Target, toxin RelG from *Flavisolibacter ginsenosidimutans*: MYKVFVSEKVENEVKKIPIQYAKKIVEKINLLSENPRPYGNNKLSGFDNLYRIRVGIYRIIYTIEDEILTVEVVKVDHRNSAYK
Starting design, a nanobody numbered sequentially from its first residue: QVQLQESGGGLVQAGGSLRLSCAASGGIINFGAIGWFRQAPGKEREFVAASRIISGSTYYADSVRGRFTISRDNAKNTVYLEMNSLKPEDTAVYYCAAKAFEGSSVYSASYYYFWGQGTQVTVSS

The predicted pose of the binder on its target:
Amino acid sequence: MYKVFVSEKVENEVKKIPIQYAKKIVEKINLLSENPRPYGNNKLSGFDNLYRIRVGIYRIIYTIEDEILTVEVVKVDHRNSAYK
Amino acid sequence: QVQLQESGGGLVQAGGSLRLSCAASGGIINFGAIGWFRQAPGKEREFVAASRIISGSTYYADSVRGRFTISRDNAKNTVYLEMNSLKPEDTAVYYCAAKAFEGSSVYSASYYYFWGQGTQVTVSS
Repeated sequence: MYKVFVSEKVENEVKKIPIQYAKKIVEKINLLSENPRPYGNNKLSGFDNLYRIRVGIYRIIYTIEDEILTVEVVKVDHRNSAYK
Repeated sequence: QVQLQESGGGLVQAGGSLRLSCAASGGIINFGAIGWFRQAPGKEREFVAASRIISGSTYYADSVRGRFTISRDNAKNTVYLEMNSLKPEDTAVYYCAAKAFEGSSVYSASYYYFWGQGTQVTVSS
């Protein structure tokens, strides 16, 4: 089972999300402890260990370190944040 | 989706005891905490107790410390609140709640995303 880290910064990002989506995001993050590469994950090009999964209009960006069985959630934001 | 269901509320005389149960189903919470909040008529919801899932650490509001005990049965996916030496001011609807993140405070309701429907506890004199 992977150890999943979520920083206070990321937790505050999730807290700003409407509750119906926040619940789904929390459940998806929790499941990364059992499977860090679930169906629908994408490894992000240009980065060595950065991955993305989607929850509705939101995305979860995280890292995987298999040697120490660790996942770090880096960001949770709106999928269209690239406009900014 | 995670669902929480409370049971064990009721009417009890001051000085009495009750045990509340919270059964979790429909999803997996592998880290974070499960806790209890309560809300009396005309008052804001307040923290009562919590247990972190991984460490097993327990936390209590000062008003209940020494009288209430939170415990967890991992085999049954159930959290308990044993309430002893009950007082009329303990009268409230008691809510079970779950937070999935380790790093946040256990005391703030805003970090708990999953809530039960509540169970009434009434302590008469």
Every ranking that follows was derived by scoring interfaces in computed structures; neither the structures nor the outcomes were measured.

### Round 1

The first round made I29G + F31L + Y111R + F114Y. In the starting design, our first incumbent, binder I29 in CDR1 only grazed the target's N30, while F31 packed against target V4, I29 and N30. In CDR3, Y111 lay over E11 and K15 and hydrogen-bonded to N12, and F114 packed on K23, V26 and E27.

The variant ranked far worse, so the incumbent stayed. The model could not settle on a binding arrangement, which leaves no new contacts to describe. One plausible strain is that Y111R brought a positive charge near the target's K15, but four edits moved together and none can be blamed alone.

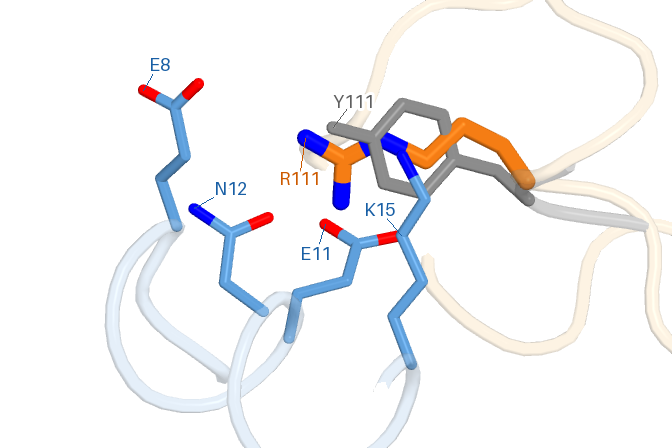
Y111R beside target residues E11, N12 and K15, with the variant laid onto the earlier design's pose; the old side chain is gray, the new one orange and the target blue. In every panel, a dashed line is a polar contact in that particular model; the text goes by what most predictions agree on, which may be fewer bonds.

### Round 2

Next came I28N + F31V + F101M + Y111E. Binder I28 made a backbone hydrogen bond to the target's N30. F101 in CDR3 was buried among V6, E11, V14, V26 and I29. F31 and Y111 still had the contacts described in round 1.

The modelled interface deteriorated by a large margin, and the incumbent was kept. Again the prediction gave no dependable placement of the binder. Y111E would put an acid near the target's own acid, E11, which may have hurt; the set does not separate that from the other three edits.

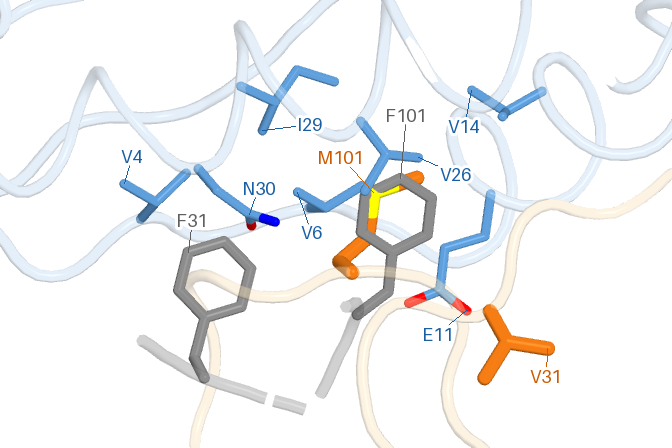
F101M and F31V near target residues V4, V6, V14, V26 and I29.

### Round 3

This round combined I28W + S104R + Y113H + F114I. Besides I28 and F114, already introduced, it changed S104, which hydrogen-bonded to target E11 through both backbone and side chain. It also changed Y113, which packed on V14, I19, A22 and V26 while its side chain hydrogen-bonded to the backbone of K15.

The predicted affinity decreased greatly, leaving the incumbent in place. No trustworthy interface emerged for the new side chains. Y113H may be part of the trouble, since histidine is smaller and more polar than tyrosine and the surrounding target residues are mostly greasy. That remains a guess within a group of four.

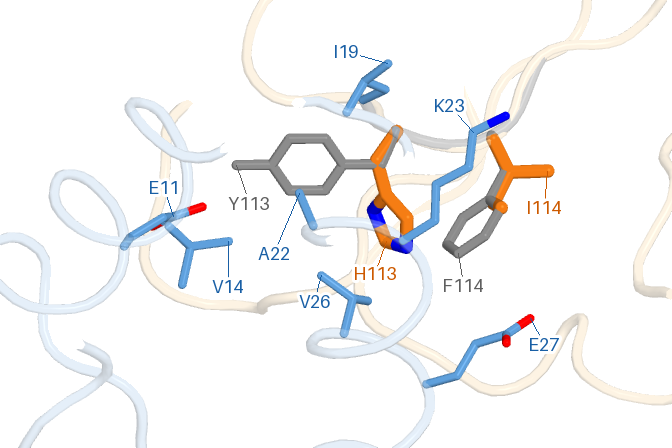
Y113H and F114I near target residues V14, I19, A22, V26 and E27, with the variant laid onto the earlier design's pose.

### Round 4

The edits were K99R + F101H + S110Y + F114M. K99 came close to target E11 without making much contact, and S110 hydrogen-bonded to K15. F101 and F114 held their hydrophobic positions.

This variant came out far behind in the prediction, and the incumbent went on unchanged. Its modelled position was too uncertain to read. A likely cost is F101H, which swaps a nonpolar ring for a polar one among V6, V14, V26 and I29, though its companions may share the blame.

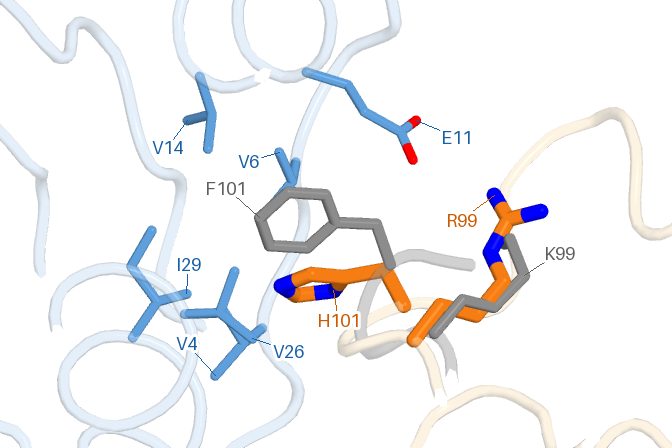
F101H and K99R near target residues V6, E11, V14, V26 and I29, with the variant laid onto the earlier design's pose.

### Round 5

Here there was a single edit, I29S. The old isoleucine, in CDR1, had only a glancing contact with the target's N30.

The variant ranked about the same, so the incumbent was retained. S29 found no lasting partner. Nearby, binder I28 and N30 lost their backbone hydrogen bonds to the target's N30, and binder N30 also lost its hydrogen bond to E34. The small change in rank suggests that this edge of CDR1 contributed little in the starting arrangement.

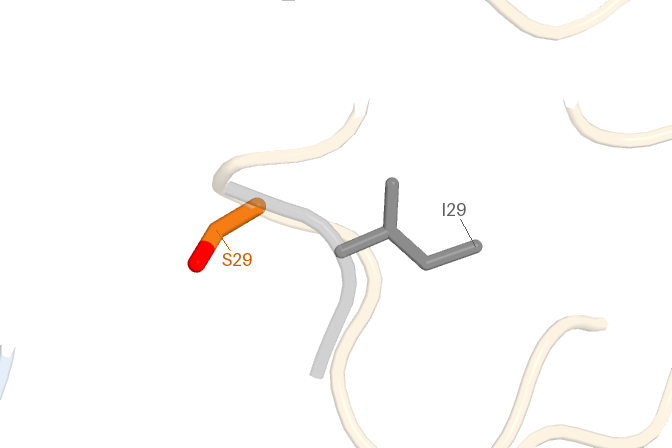
I29S, with the old binder laid onto the new pose; no target residue is close enough to be drawn.

### Round 6

Y113R was tried alone. The tyrosine it replaced packed on V14, I19, A22 and V26 and reached the backbone of K15 with a side-chain hydrogen bond.

The edit was predicted to weaken binding severely, and the incumbent held. The computed complex offered no reliable contacts for R113. Because nothing else changed, the loss does belong to this substitution. The probable reason is that arginine brings a charge into a mainly hydrophobic pocket, with the target's lysines close by.

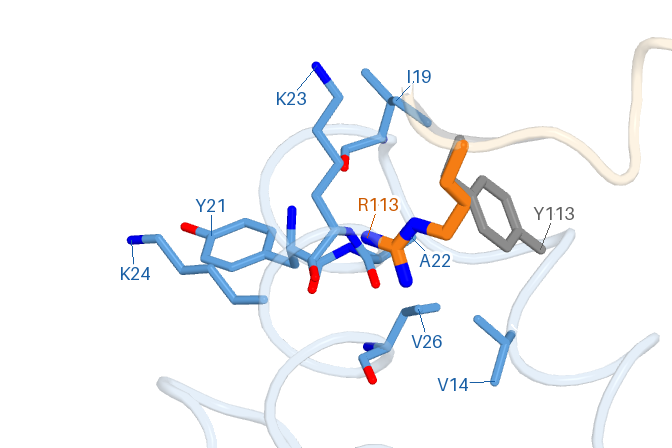
Y113R near target residues V14, I19, A22, K23 and V26, with the variant laid onto the earlier design's pose.

### Round 7

Two CDR3 edits were paired, S110R + F114L. S110 supplied a hydrogen bond to K15, and F114 packed across K23, V26 and E27.

The pair ranked far worse and was dropped. Where the binder would sit was left unresolved. S110R would set one positive charge near another, K15, which is an understandable handicap; the flat ring lost at position 114 could matter as well, and the pair cannot tell them apart.

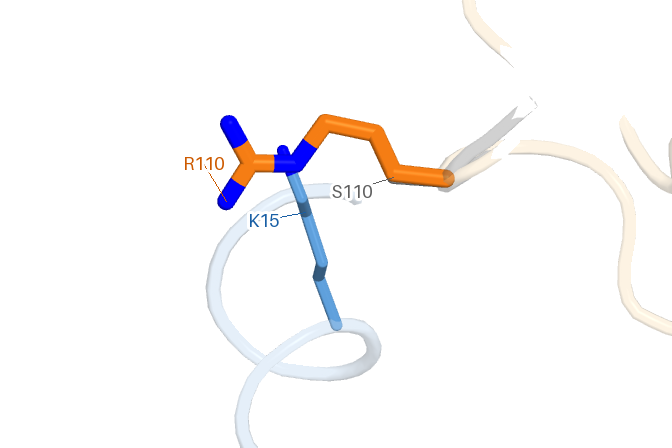
S110R near target residue K15, with the variant laid onto the earlier design's pose.

### Round 8

The edits were F31Y + F101W + S104P + Y111L. The old residues were the two phenylalanines packed on hydrophobic target side chains, the serine bonded to E11, and the tyrosine lying over E11 and K15.

This set ranked worse, though not by the widest margin seen so far, and the incumbent remained. The model gave no firm contacts for any of the four. Tryptophan is bulkier than phenylalanine and may not fit the space F101 filled, but that is only one candidate among the four edits.

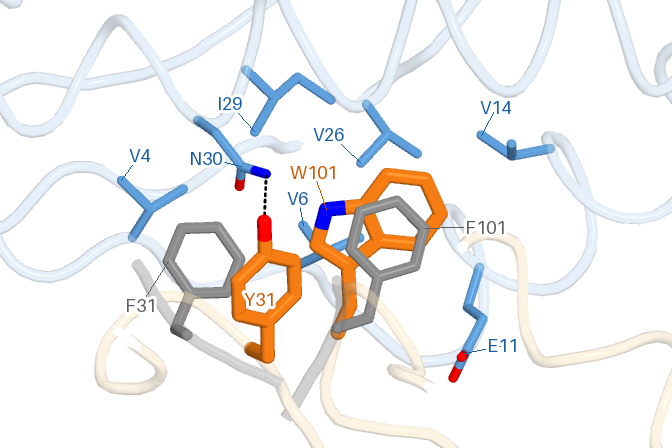
F101W and F31Y near target residues V4, V6, V14, V26 and I29.

### Round 9

S104Y + S110T changed two small polar residues in CDR3. S104 was held to E11 by backbone and side-chain hydrogen bonds, and S110 hydrogen-bonded to K15.

The modelled interface deteriorated, and the edits were not kept. Neither new side chain had a position worth interpreting. S104Y puts a much larger group where a small one had fitted against E11, so crowding is a reasonable suspicion, with S110T still a possible contributor.

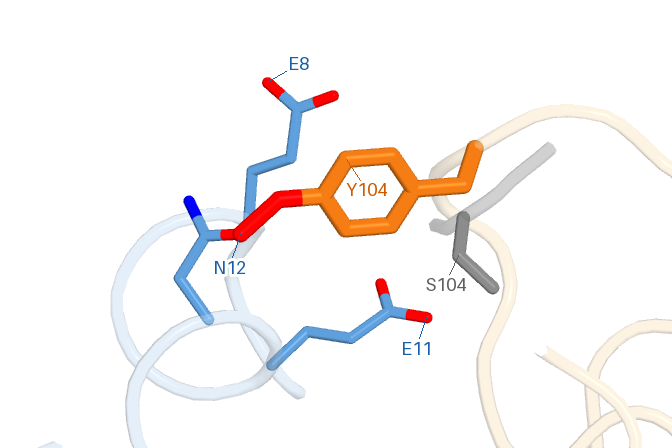
S104Y near target residues E8, E11 and N12.

### Round 10

I54R was made alone in CDR2, where the isoleucine had no lasting contact with the target.

Predicted affinity was essentially unchanged, so the incumbent carried on. R54 just reached K3 and V4. Elsewhere, binder N30 lost its hydrogen bond to E34 and F31 no longer packed on I29. Arginine and K3 are both positively charged, which may be why the new reach brought no benefit.

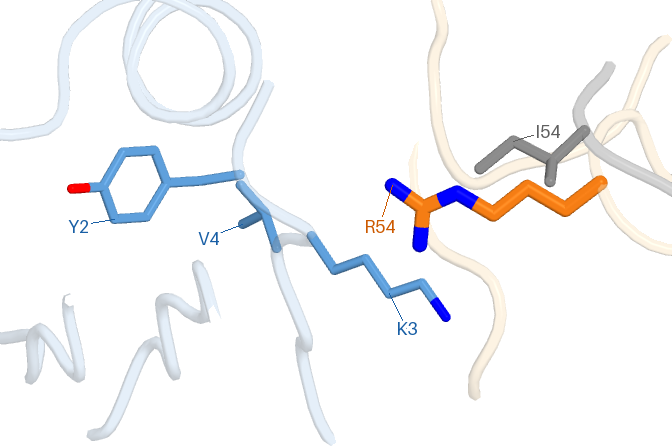
I54R near target residues Y2, K3 and V4.

### Round 11

The next set was N30L + F31L + F101Y + F114I. Binder N30 packed on M1, made a backbone hydrogen bond to the target's N30, and hydrogen-bonded to S33 and E34. The three phenylalanines still had their original packing.

The variant came out behind in the prediction, and the incumbent survived. Its new contacts could not be assigned with any assurance. F101Y adds a polar hydroxyl to a ring facing mostly hydrophobic residues, a possible penalty, but the other edits could also account for the drop.

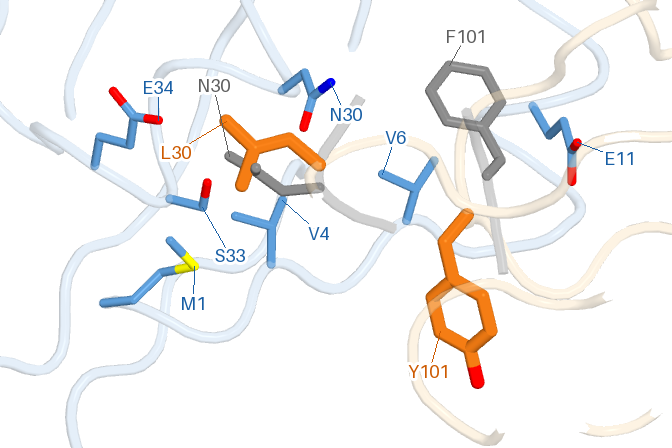
F101Y and N30L near target residues M1, V6, E11, S33 and E34, with the variant laid onto the earlier design's pose.

### Round 12

This round made N30V + G32P + G103F + Y111N. N30 and Y111 had the polar and packing contacts already described. G32 had no settled contact, and G103 only skimmed E11.

The set ranked better and became the new incumbent, with all four edits carried forward. V30 packed on the target's N30, P32 still touched nothing firmly, and N111 kept just a light contact with K15. F103 packed on S7, E8 and E11 and made a backbone hydrogen bond to E11. Y113 gained packing on K23, whereas F31 lost its packing on V4 and I29. The larger surface of F103 may have helped, but the gain belongs to the set.

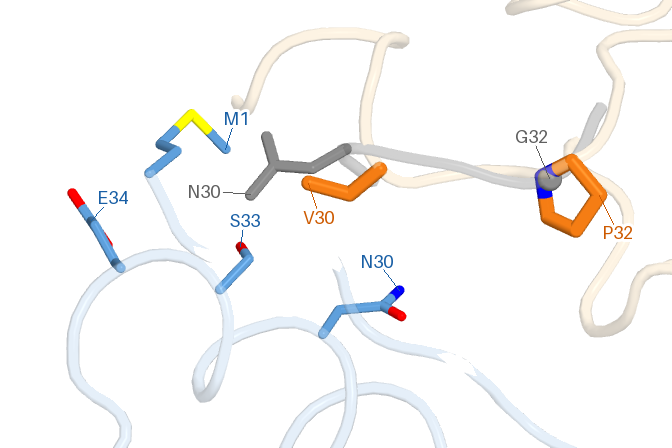
N30V and G32P near target residues M1, N30, S33 and E34.

### Round 13

A100G was made alone on the new incumbent. A100, in CDR3, packed on V26.

The edit was predicted to strengthen binding, and it was carried forward. G100 gave up the packing but made a backbone hydrogen bond to the target's N30. F101 regained I29, and S104 regained its side-chain hydrogen bond to E11, while F103 lost its contact with S7 and its backbone bond to E11. Glycine's small size may let this stretch of CDR3 settle closer to the target.

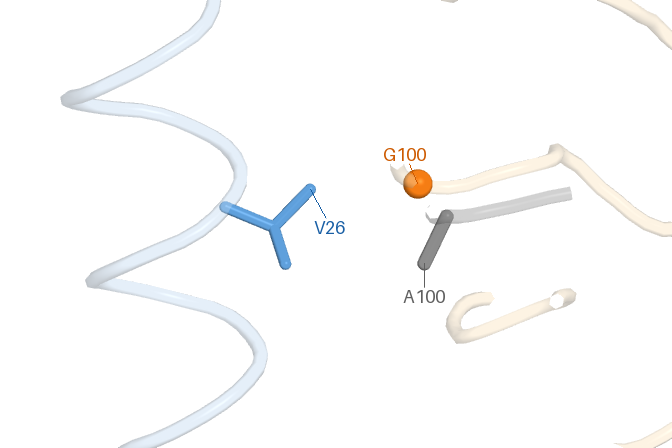
A100G near target residue V26.

### Round 14

I54R + F114H came next. I54 was still without a firm contact, and F114 packed on K23, V26 and E27.

The pair ranked better and became the incumbent. R54 now packed on M1. H114 kept all three of the phenylalanine's contacts and added a hydrogen bond to E27. Histidine retains an aromatic ring while offering polarity beside an acid, which could explain some of the gain. I54R had been neutral on its own in the starting design, but the pair does not show how much each edit gave here.

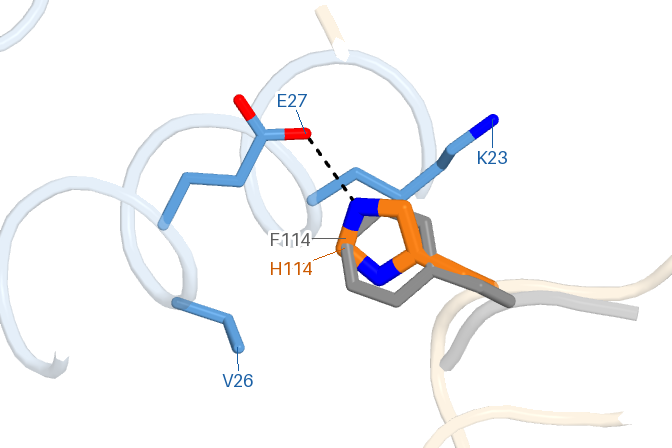
F114H near target residues K23, V26 and E27.

### Round 15

The edits were I29S + F31T + K99L + H114F. By this stage I29 and K99 had no steady contacts, and F31 only brushed V26 and N30. H114 packed on K23, V26 and E27 and hydrogen-bonded to E27.

The modelled interface improved, and all four edits were carried forward. S29 hydrogen-bonded to E34, while T31 and L99 made no firm contacts. F114 restored the packing without the hydrogen bond. Binder V30 added L31, and P32 reached the target's N30. A small polar serine suits the acidic E34, though the combined edits leave its share of the gain unknown.

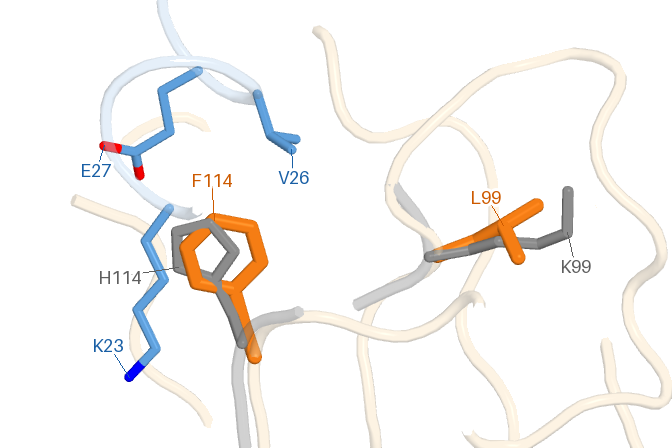
H114F and K99L near target residues K23, V26 and E27.

### Round 16

This round tried V30I + F101Y + S110D + N111S. V30 packed on N30, L31 and E34, F101 filled its usual hydrophobic site, and S110 and N111 each hydrogen-bonded to K15.

The variant ranked far worse, so the incumbent stayed. I30 kept V30's contacts, but Y101 lost V14, D110 merely skirted K15, and S111 had no settled contact. Y113 also lost its bond to E11 and its packing on V14. As in round 11, the hydroxyl of F101Y may be unwelcome in a greasy site, but the set prevents a firm assignment.

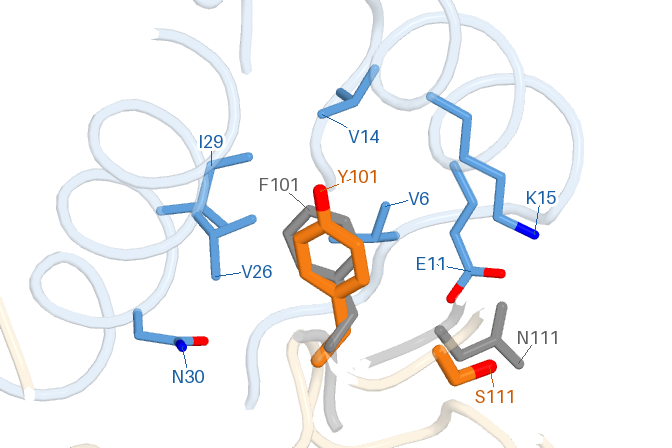
F101Y and N111S near target residues V6, V14, K15, V26 and I29.

### Round 17

S110G was tested alone. The serine hydrogen-bonded to K15.

The result was a near tie, and the incumbent was kept. G110 had only a faint contact with K15. Losing the serine's polar group cost little, so that hydrogen bond probably contributes little to the predicted binding.

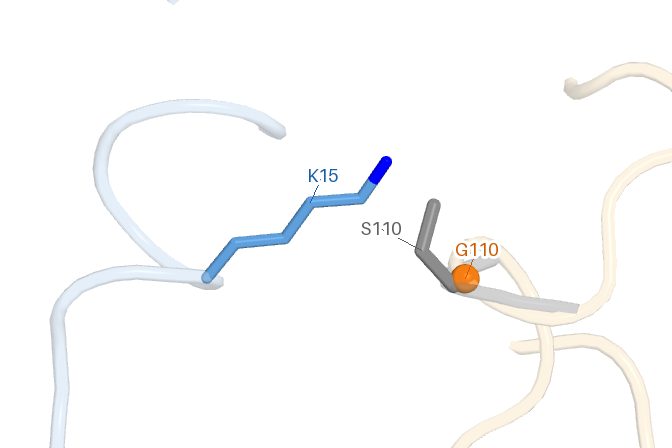
S110G near target residue K15.

### Round 18

G100R was also made alone. G100 made a backbone hydrogen bond to the target's N30.

Predicted affinity decreased sharply, and the edit was rejected. R100 kept that bond, packed on E11, K15 and V26, and formed a salt bridge with E11. However, its charge also lay close to the like charge of K15. Q1 lost its packing on E27, V2 its backbone bond there, and S110 its bond to K15. Arginine's bulk and its repulsion from K15 probably outweighed the salt bridge.

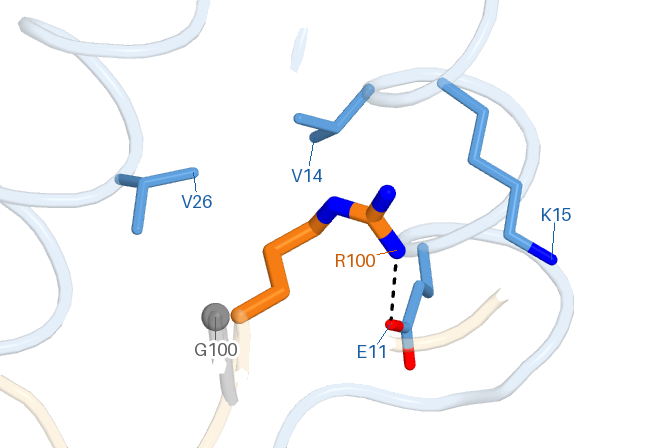
G100R near target residues E11, V14, K15 and V26.

### Round 19

Y113N was the only edit. In the incumbent, Y113 hydrogen-bonded to E11 and packed on V14, A22 and V26.

The variant ranked far worse, and the incumbent stood. The prediction did not place N113 convincingly. Asparagine is smaller, more polar and has no aromatic ring, so it probably cannot fill the tyrosine's hydrophobic site.

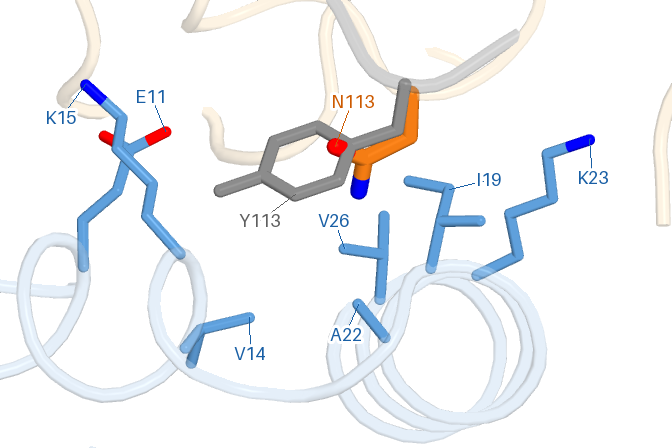
Y113N near target residues E11, V14, A22 and V26, with the variant laid onto the earlier design's pose.

### The overall best

The design from round 15 finished as the overall best, ranked far better than the starting nanobody, with a confidently modelled interface.

Final design: QVQLQESGGGLVQAGGSLRLSCAASGGISVTPAIGWFRQAPGKEREFVAASRIRSGSTYYADSVRGRFTISRDNAKNTVYLEMNSLKPEDTAVYYCAALGFEFSSVYSASNYYFWGQGTQVTVSS

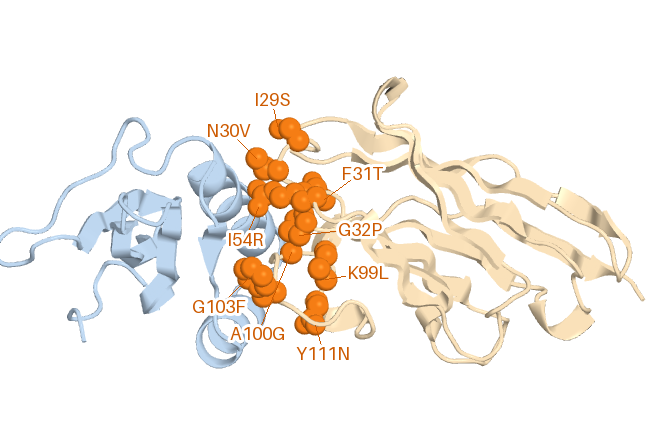
The whole final complex, with the target pale blue, the binder pale orange and the side chains that differ from the start shown as orange spheres.

### What this target wants from a binder

The predictions favor a CDR3 that presents aromatic rings to the hydrophobic patch around V6, V14, A22, V26 and I29. Y113 is the clearest case: arginine and asparagine, each tested alone, were both far worse. F101 seems to want a nonpolar ring of its own size, since sets containing methionine, histidine, tryptophan or tyrosine there all lost, though never in isolation. At 114, phenylalanine is favored and histidine was workable; sets with isoleucine, leucine or methionine lost, as did one with tyrosine.

Position 100 should stay small: glycine alone beat alanine, and arginine alone was far worse despite its salt bridge. Serine at 104 suits E11, and larger or rigid replacements appeared only in losing sets. At 110, serine can become glycine at little cost, whereas arginine beside K15 looks risky. Asparagine at 111 and phenylalanine at 103 arrived in a winning set, so their separate value is unproven.

In CDR1, valine at 30 and serine at 29 fit the final interface near N30 and E34, again with credit shared. Above all, avoid putting charge or small polar groups where Y113 sits, and be wary of adding positive charge near K15.